# Design review of a minibinder against a bacterial PIN domain

The target was a bacterial PIN domain-containing protein.

Target sequence: MRAVVDTNILVRALIRPQGTVGPVLLHLRRGDYTLLYSDATLEELVVVLHRPRIREKYGLSDEDIRTVVALILLRGEPVTPQVRIRACRDPHDDKFLEVAVSGRADVMVSGDEDLLILSPFQGIPIVSPREFLKMLAAGTEEGKGP

Starting binder sequence: MSKEELKYIDFMIEILKEYKERLKKMLRSISGESESDKREKKRLESFIEFVTSMIERLERRRRELEAQ

Modelled complex:
Amino acid sequence: MRAVVDTNILVRALIRPQGTVGPVLLHLRRGDYTLLYSDATLEELVVVLHRPRIREKYGLSDEDIRTVVALILLRGEPVTPQVRIRACRDPHDDKFLEVAVSGRADVMVSGDEDLLILSPFQGIPIVSPREFLKMLAAGTEEGKGP
Amino acid sequence: MSKEELKYIDFMIEILKEYKERLKKMLRSISGESESDKREKKRLESFIEFVTSMIERLERRRRELEAQ
């Protein structure tokens, strides 16, 4: 499964591994999906994680940030956008759609209603983190629970 | 203000350079000529090119900030 994951979800998963979206990074570490990213989406993640408010509030060390970047480089696939898209209310979010289309994503994952309302975008479903985690569970095996 | 941006740029360049060196070592360790080895070599070369391009863009941004 090839997925684009909104920066906010990756940040939340890192700062609260026991939270509801924490399994997104666990599945990535296990190789259960391929994370599609661009230089722009990777840079945005690192910029956000370096904000003093984020680092100080959650106690993020340079090693914590280095570890998640290394994970993305290991389990992810870099995409160079081949298209320019202007579809989002916030233009800064268009880069996720550009990666999804150019990288032939199976799914885009976001909790942002402004992105979710665009689903499906050029045949690419945009789903919540909860829906994404259900898709991953169904794909790895069956007899799943509720 | 630009001090904060310089910090994350320097951190990012450092990580990317370290990862680039790891990729180069992995590439050199592939001595075979099987189809699997050829695919892995191409994958590693593509990642090295991506990381190199990103480092160059960040270094350019760093110089622009220093000129301010």

All structures and effects described here are computed predictions, and none was tested in the laboratory.

## The N-terminus and helix 1

The first mutant, M1G with D10T, was expected to improve binding greatly. Neither binder position, in the N-terminal loop and helix 1 respectively, held a steady target contact before or after. The binder's Met12 gained packing against the target's Glu43, but that hardly explained so large an effect. This mutant became the parent sequence.

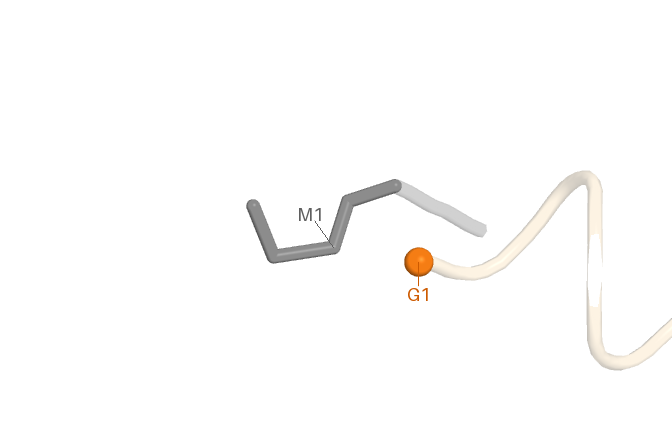
The M1G site, with the old side chain gray and the new residue orange; target residues, blue in close-ups, are too distant to appear here. Dashes in these pictures mark polar contacts in a single prediction; the text goes by what most predictions agree on, which may be fewer bonds.

The M12F and I15A mutant was predicted to bind far less strongly than the parent sequence. Met12 had rested on the target's Leu42, Glu43 and Val46, and Ile15 on its Arg66 and Val69. The mutant could not be placed reliably. Enlarging one hydrophobic side chain while shortening another may have spoiled the fit of helix 1.

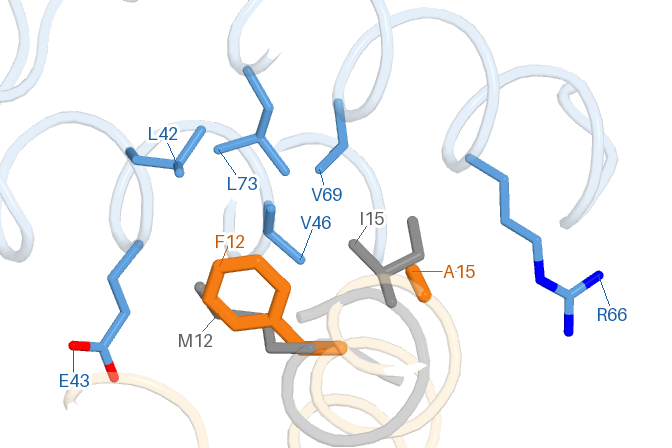
M12F and I15A beside target residues Leu42, Glu43, Val46, Arg66 and Val69.

## The binding face across both helices

With M12L and M54L introduced, predicted affinity fell sharply. Leu12 kept the target's Val46 but lost Leu42 and Glu43. On helix 2, Met54 had touched the target's Asp39 and Leu42, whereas Leu54 reached only Asp39. Leucine is branched and shorter than methionine, which may be why both positions let go of Leu42.

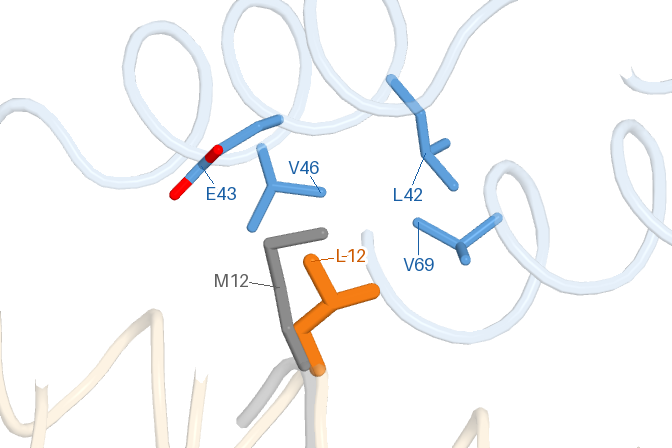
M12L with target residues Leu42, Glu43, Val46 and Val69.

Built from the same parent sequence, the I15W and Y19H mutant was predicted to be much the weaker binder. The binder's Tyr19 had lain against the target's Leu73 and hydrogen-bonded to its backbone, next to the patch covered by Ile15. No dependable complex emerged, so crowding by tryptophan and the shorter reach of histidine remained only possible causes.

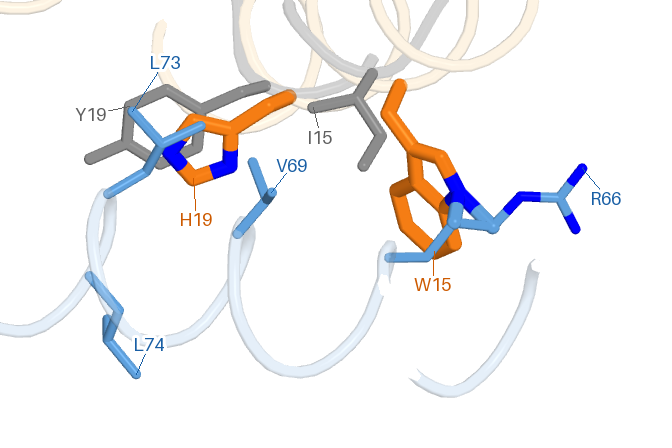
I15W and Y19H near target residues Arg66, Val69, Leu73 and Leu74.

E4R with F50M was expected to weaken binding severely. The binder's Glu4 had only grazed the target's Pro52, while Phe50 had sat against the target's Tyr37, Asp39 and Pro78. The mutant's position was uncertain. Losing the aromatic ring seemed the likelier cause, although neither mutation was tried alone.

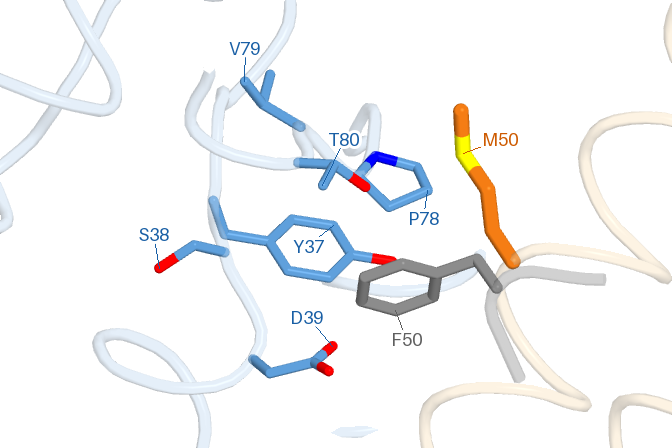
F50M among target residues Tyr37, Ser38, Asp39 and Pro78.

The F11Y and E18R mutant was predicted to bind less strongly, and it sat differently on the target. Phe11 had contacted the target's Val46, His50, Ile65 and Arg66, and Glu18 had formed a salt bridge with that arginine. Tyr11 instead met the target's Pro78, and Arg18 paired with its Asp39. A hydroxyl in a largely hydrophobic site, or a positive charge facing Arg66, could have disfavored the original arrangement.

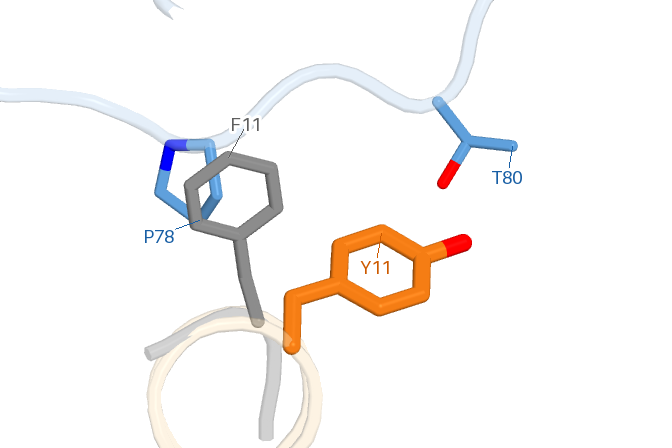
F11Y near target residues Pro78 and Thr80, with the old binder superimposed on the new pose.

With R22Y and M54F in place, computed affinity rose substantially. Arg22 had made no lasting contact, but Tyr22 packed against the target's Leu74, and the binder's Ile15 picked up the neighboring Leu73. Phe54 kept the target's Asp39 and lost Leu42. Wider coverage of the two adjacent leucines was a plausible benefit, though Phe54 may also have contributed. Both mutations entered the parent sequence.

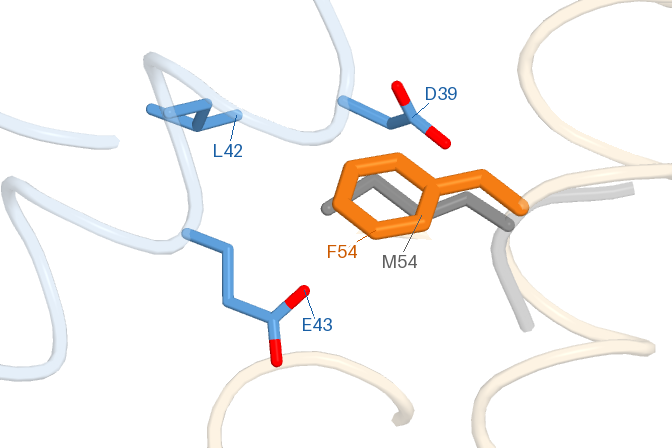
M54F with target residues Asp39, Leu42 and Glu43.

Made from this new parent sequence, the M12F and F50H mutant was modelled as the weaker binder. Phe12 retained the partners of Met12. The binder's His50 hydrogen-bonded to the target's Asp39 and kept Pro78, but gave up packing on Tyr37, Ser38 and Asp39. Elsewhere, the target's Glu43 gained a hydrogen bond from the binder's Tyr8 but lost its salt bridge to Arg57, and the binder's Ile15 and Phe47 lost some packing. The new polar contacts apparently did not repay those losses.

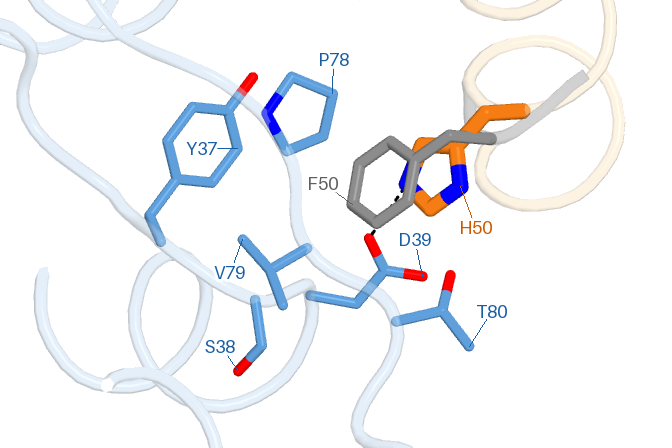
F50H among target residues Tyr37, Ser38, Asp39 and Pro78.

M12D with F47M was expected to weaken binding drastically. Phe47, on helix 2, had leaned on the target's Glu77 and Pro78, and the mutant had no trustworthy placement. Asp12 would have put a negative charge beside the target's Glu43 and hydrophobic Leu42 and Val46, a likely mismatch on top of the lost ring.

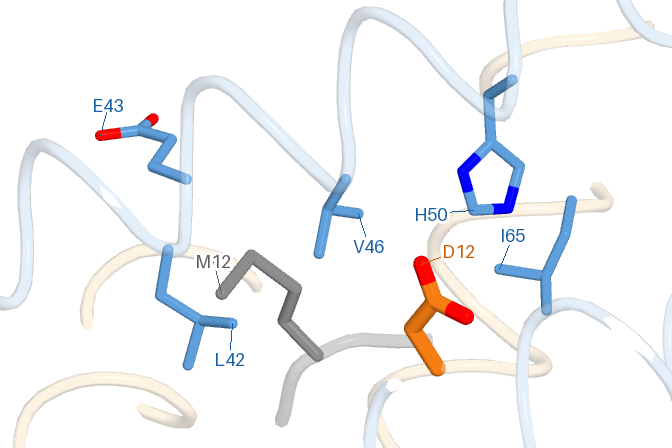
M12D near target residues Leu42, Glu43 and Val46.

## The aromatic residues of helix 1

The F11G and Y19L mutant was computed to bind much less strongly, and its orientation on the target was unresolved. Glycine removed the ring that had spanned the target's Val46, His50, Ile65, Arg66 and Val69, and may also have loosened the helix. Leu19 had no hydroxyl to offer the backbone of the target's Leu73.

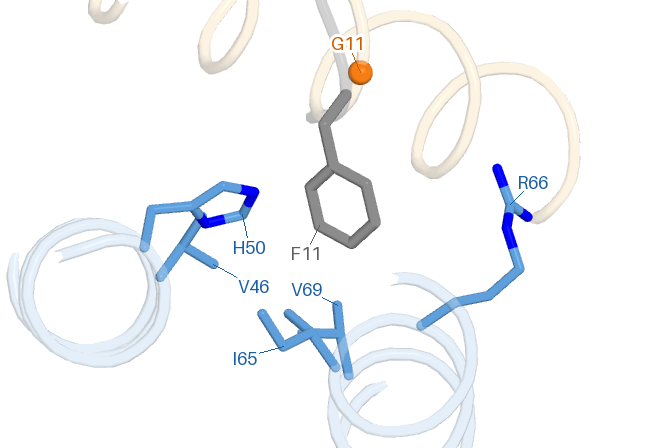
F11G, with the mutant overlaid on the earlier pose, beside target residues Val46, His50, Ile65, Arg66 and Val69.

With Y8Q and Y19W introduced, predicted affinity fell. Tyr8 had covered the target's Val47 and His50, but Gln8 kept only His50. Trp19 touched the target's Leu73 and Leu74 without the backbone hydrogen bond. The binder's Phe11 also lost the target's Val69, and Ile15 lost Ala70 and Leu73, suggesting that helix 1 sat less snugly.

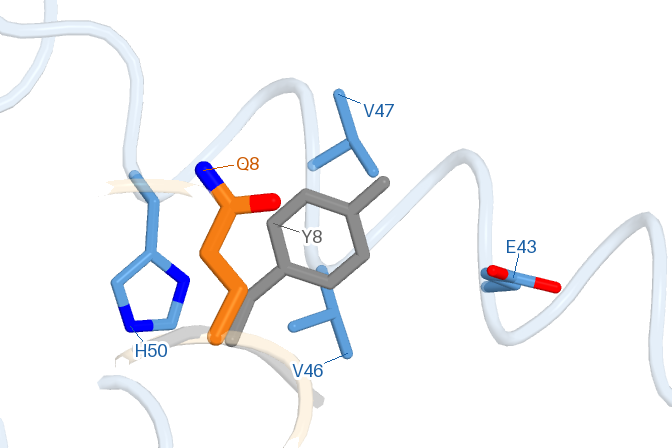
Y8Q with target residues Glu43, Val46, Val47 and His50.

## Helix 2 and the target's Asp39 and Pro78

The F47L and F50L mutant was predicted to be a far weaker binder than the parent sequence. Both leucines still touched the target's Pro78, but Leu47 lost its Glu77, and Leu50 its Tyr37, Ser38 and Asp39. The salt bridge from the binder's Arg57 to the target's Glu43 also disappeared. Hydrophobicity alone seemed insufficient where broad, flat rings had lain.

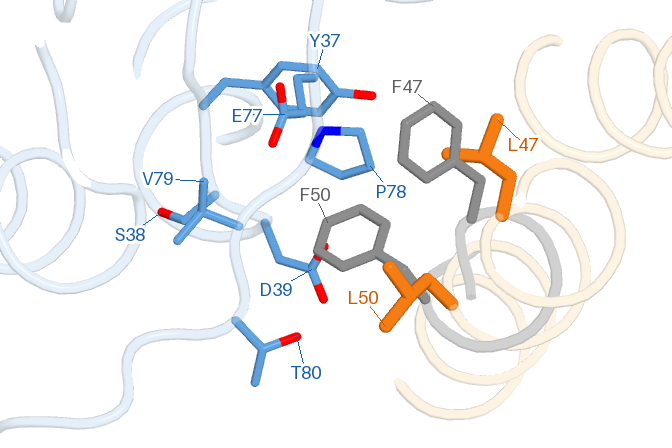
F47L and F50L beside target residues Tyr37, Ser38, Asp39, Glu77 and Pro78.

L16I with R57A was expected to leave binding about as it was. Ile16 lost the contact Leu16 had made with the target's Leu73, and Ala57 gave up salt bridges to the target's Asp39 and Glu43. The binder's Arg61 paired with Glu43 instead and Tyr8 packed against it, perhaps compensating. Neither mutation was kept.

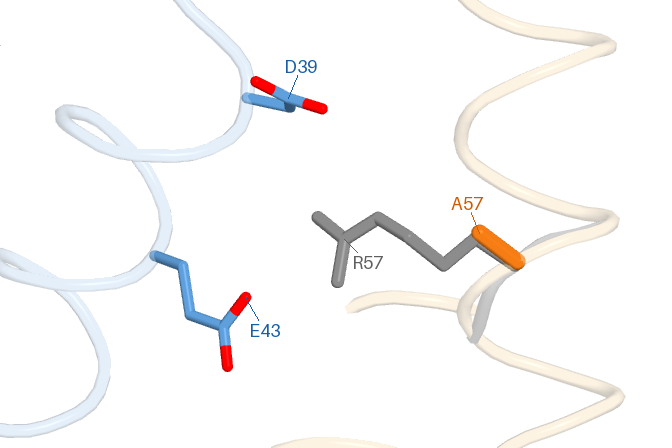
R57A with target residues Asp39 and Glu43.

The F47S and F50Y mutant was predicted to bind less strongly. Ser47 made no persistent contact. Tyr50 stayed on the target's Tyr37 and Pro78 and hydrogen-bonded to Asp39, but lost Ser38. As with F50H, a bond to Asp39 apparently failed to offset reduced packing.

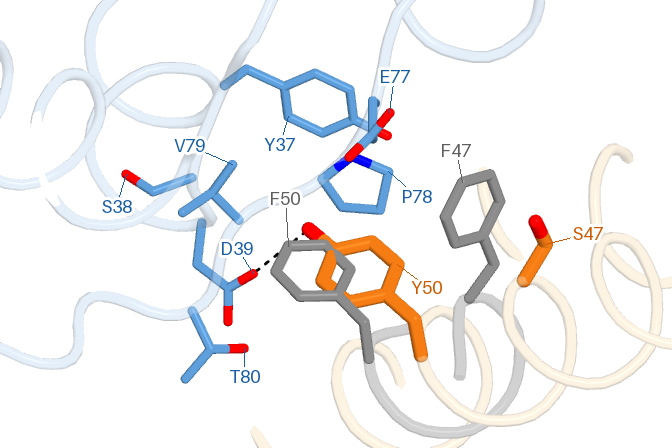
F47S and F50Y beside target residues Tyr37, Ser38, Asp39, Glu77 and Pro78.

## The margins of the helix 1 contact

With Y8I and R28A introduced, modelled affinity rose. Ile8 packed against the target's Val47 and His50 just as Tyr8 had, and binder position 28 had no steady contact in either form. The contacts therefore did not explain the gain, though isoleucine may have fitted better or alanine may have steadied the helix. Both mutations joined the parent sequence.

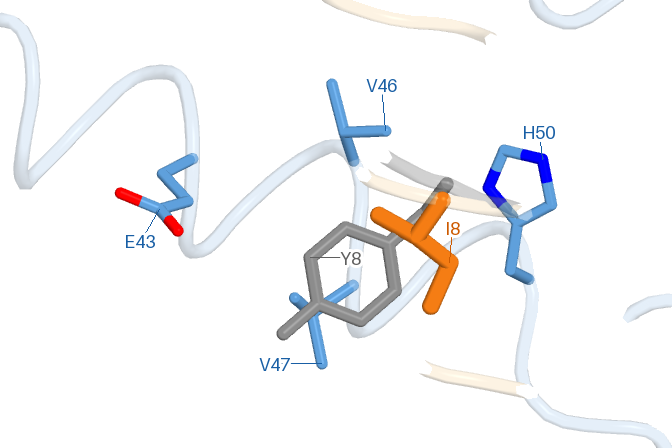
Y8I with target residues Glu43, Val46, Val47 and His50.

Built from that parent sequence, the E14I and Y19F mutant was predicted to be neither clearly stronger nor weaker. Ile14 brushed the target's Arg66, where Glu14 had made no stable contact. Phe19 lost the backbone hydrogen bond but packed against the target's Leu73 and Leu74, while the binder's Met12, Ile15 and Phe47 each shed some packing. The hydrogen bond thus appeared dispensable in this setting. The mutations were not carried forward.

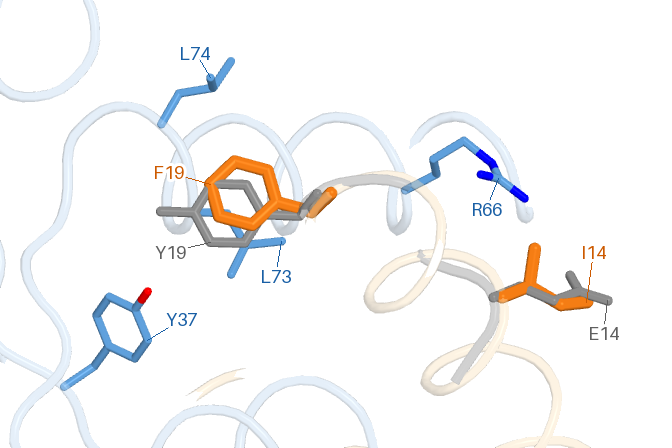
E14I and Y19F near target residues Tyr37, Arg66, Leu73 and Leu74.

## The whole interface

The best design carried M1G, Y8I, D10T, R22Y, R28A and M54F, and was predicted to bind far better than the starting binder.

Final binder sequence: GSKEELKIITFMIEILKEYKEYLKKMLASISGESESDKREKKRLESFIEFVTSFIERLERRRRELEAQ

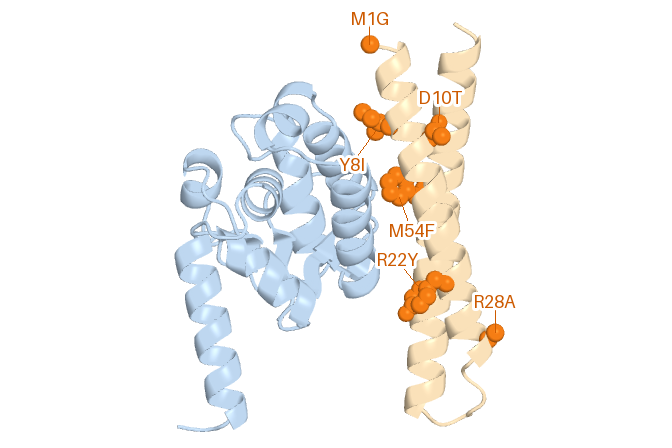
The final complex, with the target pale blue, the binder pale orange and side chains that differ from the start as orange spheres.

The predictions favored a continuous hydrophobic stripe on binder helix 1. Ile8, Phe11 and Met12 covered the target's surface around Leu42, Val46, Val47 and His50, and Ile15 covered its Arg66, Val69, Ala70 and Leu73. Tyrosine or phenylalanine at binder position 19, with tyrosine at 22, suited the target's Leu73 and Leu74. On helix 2, the predictions favored phenylalanines at 47 and 50 around the target's Pro78, with Phe54 against its Asp39. The salt bridges of the binder's Arg57 appeared replaceable with Arg61 nearby.

Because the mutations came in pairs, preferences at single positions remained inferences. Within that limit, the predictions argued against removing or hydroxylating the ring at binder position 11, replacing Met12, markedly resizing Ile15, or trading aromatic packing at 47 and 50 for smaller side chains or new hydrogen bonds.